# Antibody Fv edits against a Phenylobacterium helix-hairpin-helix protein

The target was the helix-hairpin-helix domain-containing protein from Phenylobacterium.

Target sequence: MVDLNSASLDELQTLPGVDLRTAYDLLLWRPYLTWDEVGFVPGFDGPRVTELQSAGAAVGLPREPSWLVAERREA

Starting antibody Fv, numbered sequentially along each chain: VH: QVQLVQSGAEVKKPGASVKVSCKAFGYSFLYLYIHWVRQAPGQGLEWVGWIYTSSGDTNYAQKFQGRVTMTRDTSISTAYMELSRLRSDDTAVYYCAREGTSLPVPHIWGQGTMVTVSS VL: DIQMTQSPSSVSASVGDRVTIACRASESVDDDLNWYQQRPGKAPQLLIYAASMLFSGVPSRFSGSGSGTDFTLTINSLQPEDFATYYCQQNYETPFTFGGGTKLEIK

Co-folded model of the target and the binder:
């Protein structure tokens, strides 16, 4: 189970079609409160989102970040 | 469809305060940061601070500490920046910008609000 | 505060040219370096984040490189729409400071 709101760059890259560049885009567009919001990420059309869901990706509760910038860098 | 829309231009006298609004459309207005960045005419970009939408926690650049207040109203998906004791060198376009919780990269920007401070 | 020094402050170039813009941080910012494009009268738009990650929808003629203190934005085969001002920004620690900007003009 790969949670799109908390997975690391390495964990995200286990999803189909997600390379490092795509994993960074997924971090950039966090948080996701619904699967519809994943579709706002450029390149994530309906079929692509469906493929992620079939591969066991999840949209869990977003993590409360620390105000410390270093902790916010963690996926 | 995802955008930030800011309040209109303001003209103020020295010593007054200004409050600029920034309304979010198309996204949930929780678990994210709204940054404020200003640009004096013909000058570069200057980071003012950010507010975390869920808690209201803020971080201000030291230059603005004591004069800036950032707030939000999550029920209307709106962030605010108030700058007090205005002086002529506060004349600038003030931008809001959104970042998410994992990368502190402002990537969706409002259209800007011109604040002019003159006698 | 981390100081960002950007050079050159302006450059004149022709369509088709290759343009390189430099950004130097006063202390290491790892890969936490963004590049923005700003057209006159418009808000900044993200081009590159994490030093080298091209934001989706940005043409591939833009590229970023560097790590630590020295960073470069490169525009290969300059197009008419690229005439704008470019800013680097570090997002390693608050305040998230910007470079002074590089104005790219057609000549």
């Amino acid at each position: 189970m790969v949670d799109l709101n908390s997975a690391s760059l390495d964990e995200l890259q286990t999803l189909p079609g997600v390379d490092l560049r795509t994993a960074y885009d997924l971090l950039l567009w966090r948080p996701y409160l619904t699967w519809d919001e994943v579709g706002f990420v450029p390149g994530f059309d309906g079929p692509r989102v469906t493929e992620l869901q079939s591969a066991g990706a999840a949209v869990g509760l977003p993590r409360e970040p620390s105000w410390l910038v270093a902790e916010r860098r963690e996926a | 469809q995802v955008q930030l829309v800011q309040s209109g231009a303001e003209v103020k006298k020295p010593g007054a305060s200004v409050k600029v609004s920034c309304k979010a459309f198309g996204y949930s207005f929780l678990y994210l940061y709204i940054h404020w960045v200003r640009q004096a005419p013909g000058q570069g970009l200057e980071w003012v601070g950010w507010i975390y939408t869920s808690s209201g926690d803020t971080n201000y650049a030291q230059k603005f500490q004591g004069r800036v207040t950032m707030t939000r109203d999550t029920s209307i998906s709106t962030a605010y920046m108030e700058l007090s004791r205005l002086r002529s060198d506060d004349t600038a376009v003030y931008y809001c910008a959104r970042e998410g919780t994992s990368l502190p990269v402002p990537h969706i920007w409002g259209q800007g609000t011109m604040v002019t401070v003159s006698s | 505060d981390i100081q960002m020094t950007q050079s050159p402050s302006s450059v004149s170039a022709s369509v088709g040219d290759r343009v390189t813009i430099a950004c130097r941080a006063s202390e290491s910012v790892d890969d936490d370096l963004n590049w923005y494009q700003q057209r006159p009268g418009k808000a900044p738009q993200l081009l590159i984040y994490a030093a080298s990650m091209l934001f989706s929808g940005v043409p591939s003629r833009f590229s970023g490189s560097g790590s630590g203190t020295d960073f470069t934005l490169t525009i290969n085969s300059l197009q008419p729409e690229d005439f704008a001002t470019y800013y680097c920004q570090q997002n390693y620690e608050t305040p998230f400071t910007f470079g002074g900007g590089t104005k790219l003009e057609i000549k």

All structures were generated by a model, and all effects on binding were predicted from them rather than measured.

## Round 1: heavy-chain Pro104Gln

Heavy-chain Pro104Gln, in CDR-H3, was predicted to boost binding and became part of the working design. The proline had rested against target Val69, whereas glutamine found no steady partner. Heavy-chain Leu32 gained contact with target Pro31, but other interactions disappeared, including the salt bridge from heavy-chain Glu99 to target Arg72. These contacts did not readily explain the gain.

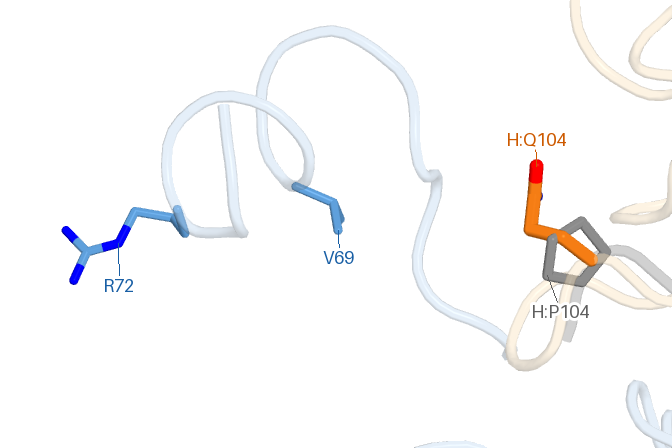
Heavy-chain Pro104Gln near target Val69 and Arg72, with the old side chain gray, the new one orange and target residues blue. Only one of the repeated predictions is pictured each time, with dashes for its possible hydrogen bonds; the text counts only contacts that most of the models share.

## Round 2: heavy-chain Asp57Asn and light-chain Phe55Lys

Predicted affinity increased with heavy-chain Asp57Asn and light-chain Phe55Lys, and both were carried forward. Position 57, in CDR-H2, had no steady target contact before or after. In CDR-L2, phenylalanine had lain against target Leu28 and Trp29, while lysine only grazed Arg21 and Leu28. Both edits made the antibody's net charge more positive, which may have suited the target's acidic residues, but neither was tested alone.

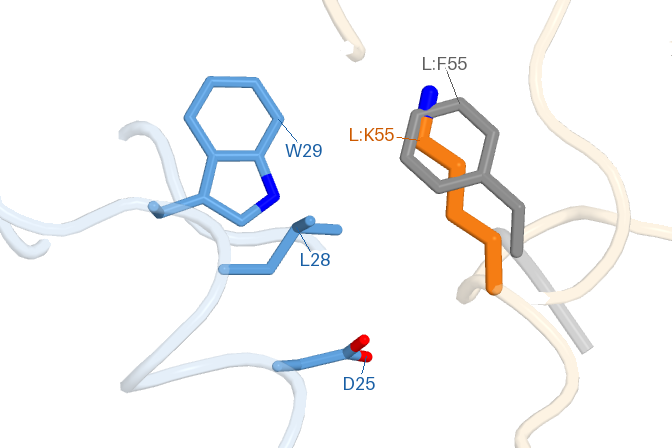
Light-chain Phe55Lys beside target Asp25, Leu28 and Trp29.

## Round 3: heavy-chain Ser102Tyr and light-chain Thr94His

Combining heavy-chain Ser102Tyr with light-chain Thr94His reduced predicted binding, and the pair was dropped. The CDR-H3 serine had touched target Leu27 and hydrogen-bonded to Arg30; tyrosine kept only a marginal contact with that arginine. Position 94, in CDR-L3, engaged the target in neither form, suggesting that the cost came from a bulky ring replacing a small hydrogen-bonding group.

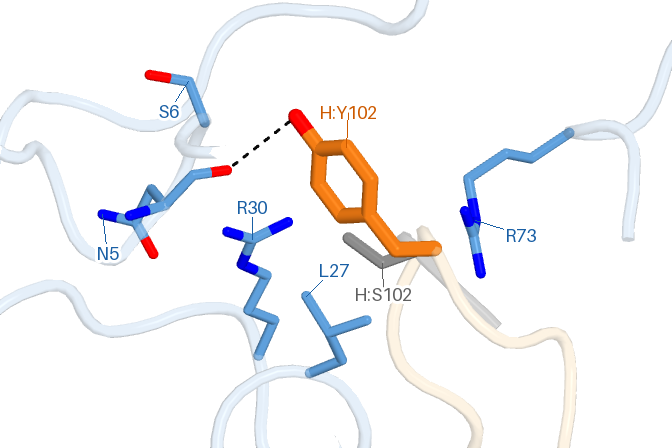
Heavy-chain Ser102Tyr with target Leu27, Arg30 and Arg73.

## Round 4: heavy-chain Leu103Phe and light-chain Tyr49Asn

With heavy-chain Leu103Phe and light-chain Tyr49Asn, the antibody was far less likely to bind, by the model, and neither edit was kept. The CDR-H3 leucine had covered target Tyr24, Leu27 and Leu28. The framework tyrosine had contacted target Tyr24 and Leu28 while hydrogen-bonding to Asp25 and the helix backbone. The variant could not be placed reliably, so its contacts were unknown, but either edit could have spoiled the fit to this helix.

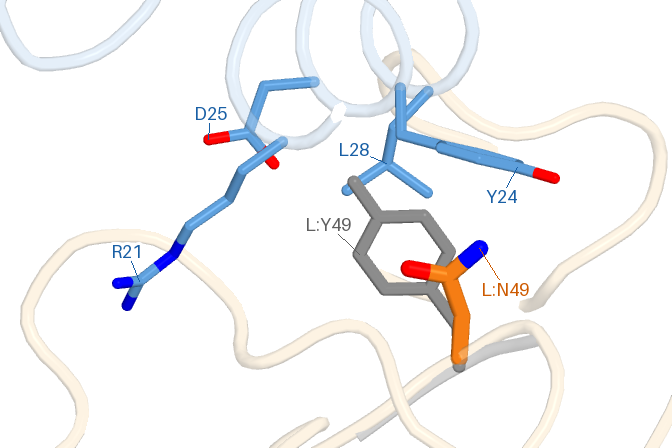
Light-chain Tyr49Asn, overlaid on the working design's pose, with target Arg21, Tyr24, Asp25 and Leu28.

## Round 5: heavy-chain Ser55Lys and light-chain Met53Val

Heavy-chain Ser55Lys and light-chain Met53Val left predicted binding essentially unchanged and were not adopted. In CDR-H2, lysine brushed target Glu64 and Trp67, where serine had lacked a steady partner. In CDR-L2, valine preserved methionine's contact with target Tyr24 but no longer reached Arg21. Heavy-chain Val2 also met target Trp29, so small gains and losses may have balanced.

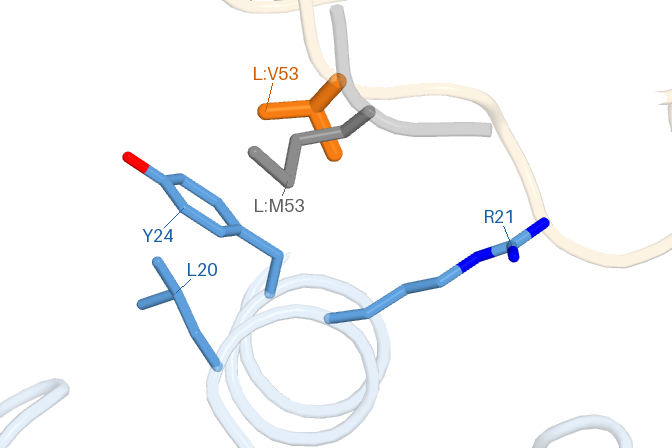
Light-chain Met53Val next to target Leu20, Arg21 and Tyr24.

## Round 6: heavy-chain Thr101Glu and Gln104Asn

Predicted affinity decreased when heavy-chain Thr101Glu and Gln104Asn were combined in CDR-H3, so the working design stood. Threonine's faint contact with target Arg30 gave way to glutamate's similarly faint contacts with Asn5, Pro62, Arg63 and Pro65. Glutamine had hydrogen-bonded to target Arg73 in the working design, and the shorter asparagine did not. Heavy-chain Tyr52 also lost its packing against target Glu64. The decline could not be assigned to either edit alone.

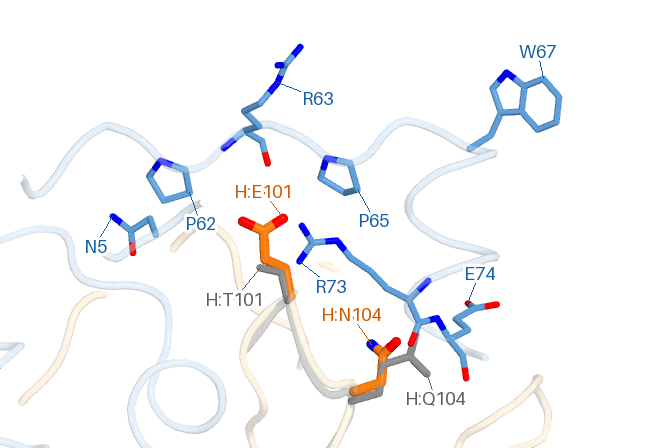
Heavy-chain Thr101Glu and Gln104Asn among target Asn5, Pro62, Arg63, Pro65 and Arg73.

## Round 7: heavy-chain Glu99Ser and Thr101Ser

Heavy-chain Glu99Ser and Thr101Ser, both in CDR-H3, improved predicted binding and entered the working design. Position 99 had no steady target contact either way. Position 101, which had only skimmed target Arg30, now formed a backbone-to-backbone hydrogen bond with it. Heavy-chain Tyr33 and Trp50 closed against target Trp67, the tyrosine adding a hydrogen bond, although heavy-chain Tyr52 lost packing with target Glu64. Together, the smaller side chains may have let the loops settle more snugly.

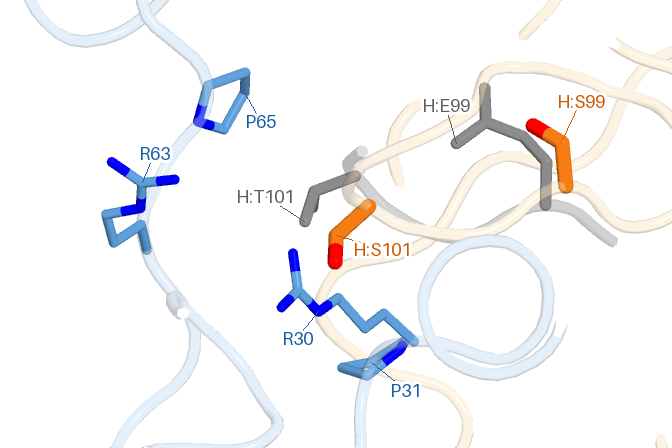
Heavy-chain Glu99Ser and Thr101Ser with target Arg30, Pro31, Arg63 and Pro65.

## Round 8: heavy-chain Gly100Tyr and light-chain Met53Ile

Heavy-chain Gly100Tyr and light-chain Met53Ile were predicted to diminish binding sharply and were discarded. The CDR-H3 glycine had lightly touched target Leu28, Arg30 and Pro31, and tyrosine pressed against the latter two. Despite some new contacts elsewhere, hydrogen bonds were lost from heavy-chain Ser101 and Ser102 to target Arg30 and from heavy-chain Tyr33 to target Trp67. Isoleucine retained methionine's contact with target Tyr24, making crowding by the tyrosine the likelier cause.

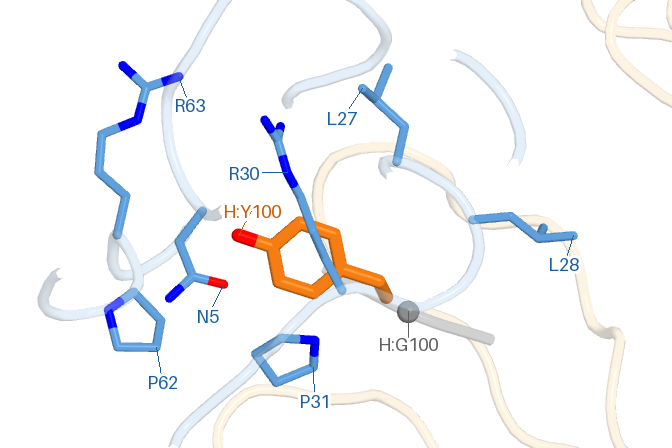
Heavy-chain Gly100Tyr near target Leu28, Arg30, Pro31 and Pro62.

## Round 9: heavy-chain Gly100Tyr and Ser102Ala

Pairing heavy-chain Gly100Tyr with Ser102Ala greatly reduced predicted binding, and neither was retained. Tyrosine contacted target Arg30, Pro31 and Pro62 and hydrogen-bonded to the Asn5 backbone, while alanine gave up serine's hold on target Leu27 and Arg30. Other hydrogen bonds appeared along CDR-H3, but heavy-chain Tyr33 and Tyr52 lost contact with target Trp67. The added ring seemed again to gain local contacts at its neighbors' expense.

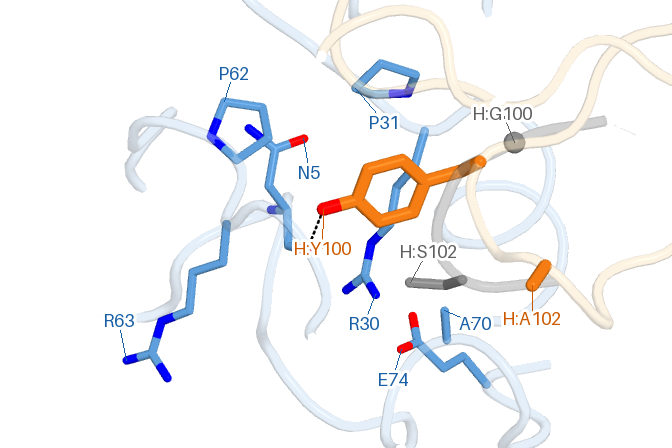
Heavy-chain Gly100Tyr and Ser102Ala with target Asn5, Arg30, Pro31 and Pro62.

## Round 10: heavy-chain Ser102Ala

On its own, heavy-chain Ser102Ala made the antibody less likely to bind, by the model, and was set aside. Alanine sat against target Leu27 and Arg30 but lacked the hydroxyl to hydrogen-bond with the arginine. The backbone bond from heavy-chain Ser101 to that residue vanished too. This suggested that small size was insufficient at position 102, and that Gly100Tyr had contributed to the steeper decline in round 9.

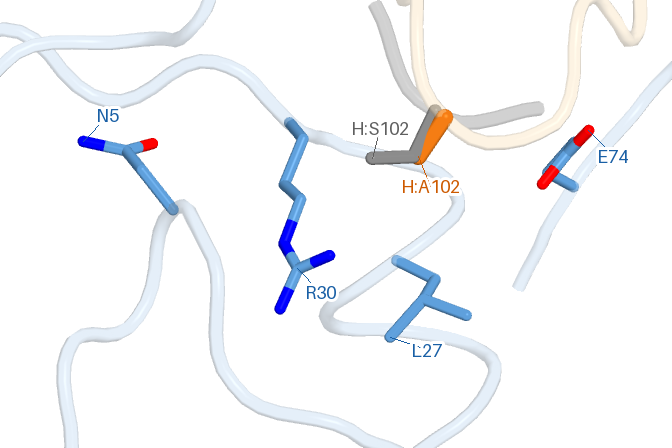
Heavy-chain Ser102Ala beside target Asn5, Leu27, Arg30 and Glu74.

## Round 11: heavy-chain Val105Ile

Predicted affinity stayed about level after heavy-chain Val105Ile, so valine remained. Both side chains at this CDR-H3 position leaned on target Leu28. Valine apparently satisfied this hydrophobic contact already, and isoleucine's extra carbon found no new partner.

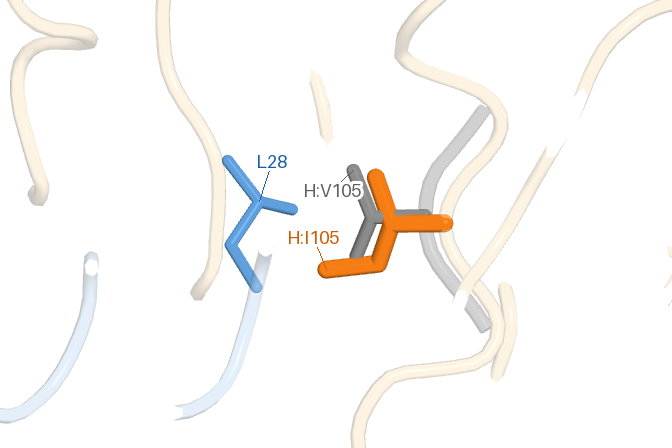
Heavy-chain Val105Ile next to target Leu28.

## Round 12: heavy-chain Tyr31Asn and Arg98Trp

Heavy-chain Tyr31Asn and Arg98Trp caused a large decrease in predicted affinity and were dropped. The CDR-H1 tyrosine had spanned target Pro31, Leu33, Pro62 and Glu64; asparagine kept the proline contacts and hydrogen-bonded to Glu64 but lost Leu33. At the base of CDR-H3, tryptophan lay against target Trp29, replacing arginine's hydrogen bond to that residue's backbone. Heavy-chain Tyr33 and Tyr52 also lost interactions with target Trp67. Either the missing aromatic surface or the missing backbone bond could have mattered.

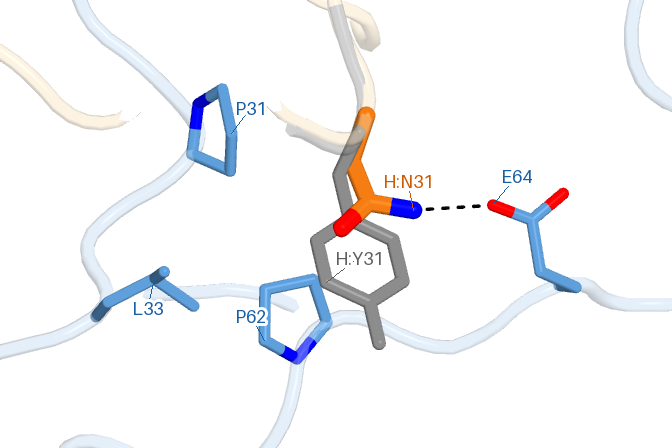
Heavy-chain Tyr31Asn among target Pro31, Leu33, Pro62 and Glu64.

## Round 13: heavy-chain Tyr33Trp and Ser102Asp

Predicted binding was reduced by heavy-chain Tyr33Trp with Ser102Asp, leaving the working design as it was. In CDR-H1, tryptophan still met target Trp67 but lacked tyrosine's hydrogen bond, and heavy-chain Tyr52 lost contact with the same residue. Aspartate formed a salt bridge with target Arg30 while giving up serine's contact with Leu27. The new charge pair apparently did not make up for these losses.

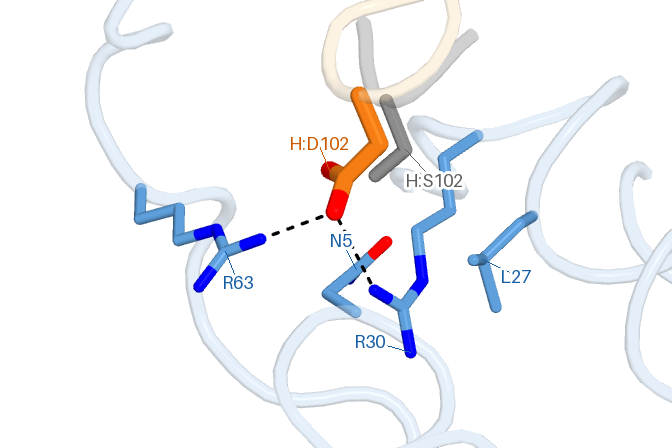
Heavy-chain Ser102Asp with target Asn5, Leu27, Arg30 and Arg63.

## Round 14: heavy-chain Leu32Val

Heavy-chain Leu32Val, in CDR-H1, was predicted to diminish binding and was not kept. Valine made firmer contact with target Pro31 than leucine had, so the contacts did not account for the result. A side chain branching closer to the backbone might have supported the loop less well.

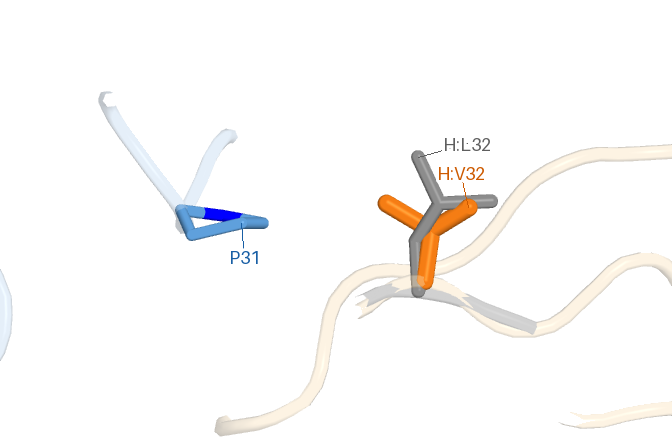
Heavy-chain Leu32Val beside target Pro31.

## Round 15: light-chain Tyr49Trp

Light-chain Tyr49Trp left the antibody much less likely to bind, by the model, and was rejected. Tryptophan contacted target Tyr24, Leu28 and Arg73 but lost tyrosine's hydrogen bonds to the Asp25 side chain and the backbone of Tyr24 and Asp25. The pose shifted, and heavy-chain Ser101 and Ser102 lost their bonds to target Arg30. Together with round 4, this suggested that the site needed both a ring and a well-placed hydroxyl.

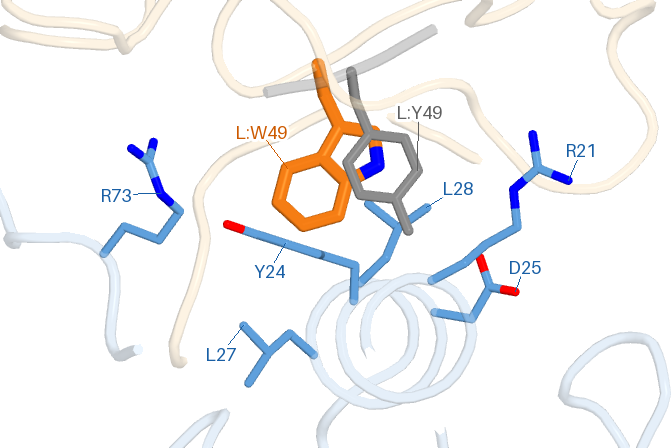
Light-chain Tyr49Trp with target Tyr24, Asp25, Leu28 and Arg73.

## Round 16: heavy-chain Ser102Asn and light-chain Leu54Asp

With heavy-chain Ser102Asn and light-chain Leu54Asp, predicted binding was about the same, and neither was carried forward. Asparagine lost serine's contact with target Leu27 but preserved a hydrogen bond to Arg30. In CDR-L2, aspartate turned leucine's glancing contact with target Arg21 into a salt bridge and a backbone hydrogen bond. Both edits may have been neutral, or one may have offset the other.

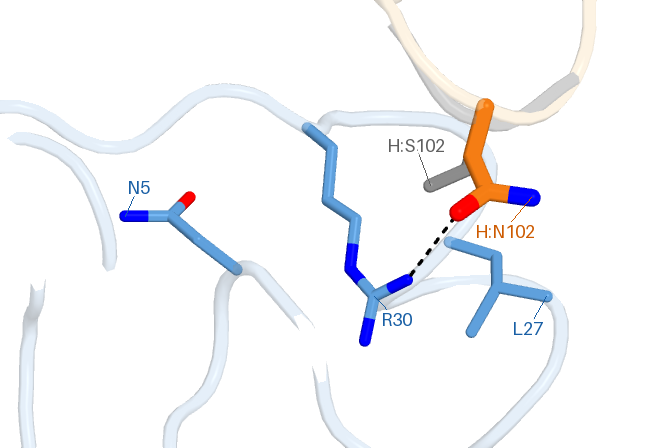
Heavy-chain Ser102Asn near target Asn5, Leu27 and Arg30.

## Round 17: heavy-chain Ser101Arg

Predicted affinity decreased with heavy-chain Ser101Arg, so serine stayed. Arginine exchanged the backbone bond to target Arg30 for a salt bridge with Glu71, and light-chain Asp32 paired with target Arg73. However, heavy-chain Tyr33 and Trp50 both let go of target Trp67. Those aromatic contacts appeared to be worth more than the new salt bridges.

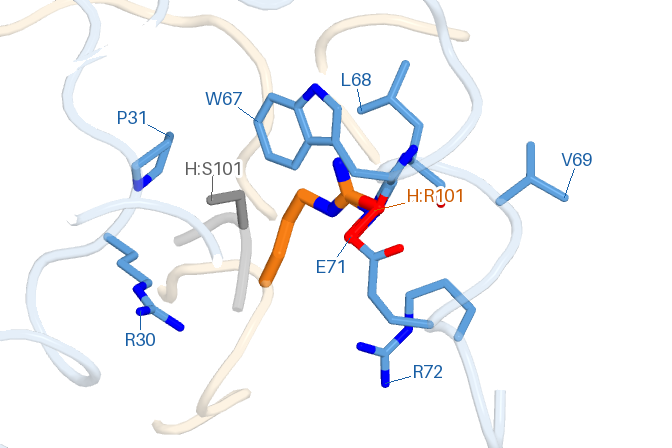
Heavy-chain Ser101Arg among target Arg30, Trp67, Glu71 and Arg72.

## Round 18: heavy-chain Ser101Glu

Heavy-chain Ser101Glu left predicted affinity roughly unchanged and was not adopted. Glutamate lost the backbone bond to target Arg30 and instead lay against Pro65. Unlike arginine, it spared the contacts with target Trp67, supporting the inference that their loss had driven the decline in round 17.

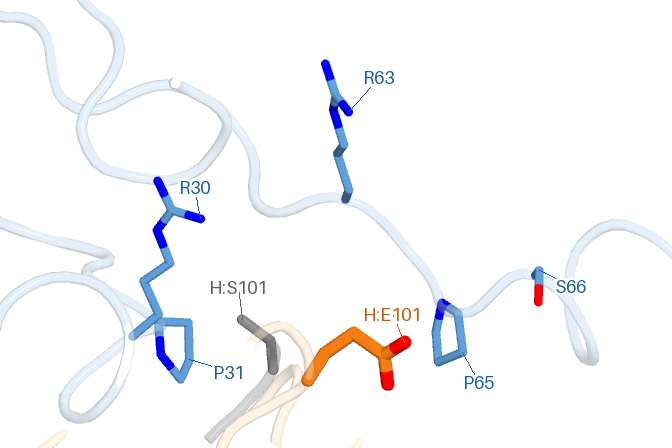
Heavy-chain Ser101Glu with target Arg30, Pro31, Arg63 and Pro65.

## Final design: heavy-chain Asp57Asn, Glu99Ser, Thr101Ser and Pro104Gln with light-chain Phe55Lys

The best design combined the edits from rounds 1, 2 and 7. Its predicted binding was greatly improved over the start, and its interface was modelled with confidence. Heavy-chain Asn57, which had no steady partner when introduced, now touched target Trp67 and hydrogen-bonded to Glu71.

Final sequence: VH: QVQLVQSGAEVKKPGASVKVSCKAFGYSFLYLYIHWVRQAPGQGLEWVGWIYTSSGNTNYAQKFQGRVTMTRDTSISTAYMELSRLRSDDTAVYYCARSGSSLQVPHIWGQGTMVTVSS VL: DIQMTQSPSSVSASVGDRVTIACRASESVDDDLNWYQQRPGKAPQLLIYAASMLKSGVPSRFSGSGSGTDFTLTINSLQPEDFATYYCQQNYETPFTFGGGTKLEIK

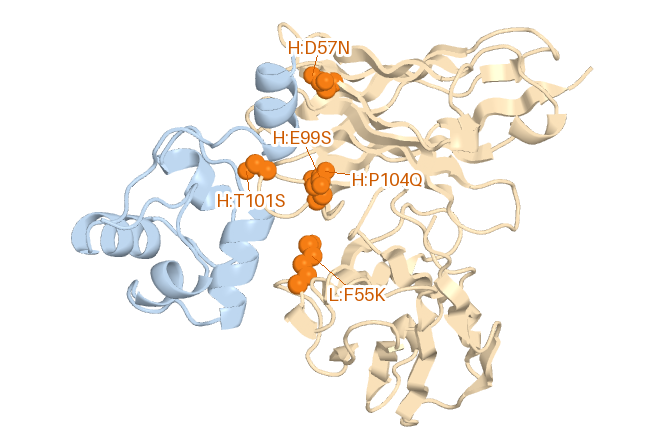
The whole final complex, with the target pale blue, the antibody pale orange and side chains that differ from the start as orange spheres.

## What the predictions favored for this target

Along target Tyr24 to Trp29, the predictions favored hydrophobic cover with well-placed hydrogen bonds. Light-chain Tyr49 supplied both, and heavy-chain Leu103, Val105, His107 and Ile108 extended the cover, with isoleucine equally acceptable at position 105. Near target Arg30, they favored a compact CDR-H3, with glycine at heavy-chain position 100 and a small, neutral hydrogen-bonding residue at 102, namely serine or possibly asparagine. Serines at 99 and 101 helped as a pair, although 101 then tolerated glutamate, and glutamine was preferred to proline at 104.

Heavy-chain aromatics carried much of the remaining interface. Heavy-chain Tyr31 bridged target Pro31, Leu33 and Pro62, while heavy-chain Tyr33, Trp50 and Tyr52 gathered around target Trp67. Heavy-chain Tyr27 and Ser28 met target Phe40 and Glu37, respectively, but were never edited.

The predictions disfavored replacing light-chain Tyr49 and, in the heavy chain, placing tyrosine at 100, arginine at 101, alanine at 102 or valine at 32. Heavy-chain Tyr31Asn, Tyr33Trp, Arg98Trp, Ser102Tyr, Ser102Asp and Leu103Phe also warranted caution, although each was tested only in a pair. New salt bridges or extra packing did not improve predicted binding when they came at the expense of the contacts around target Trp67.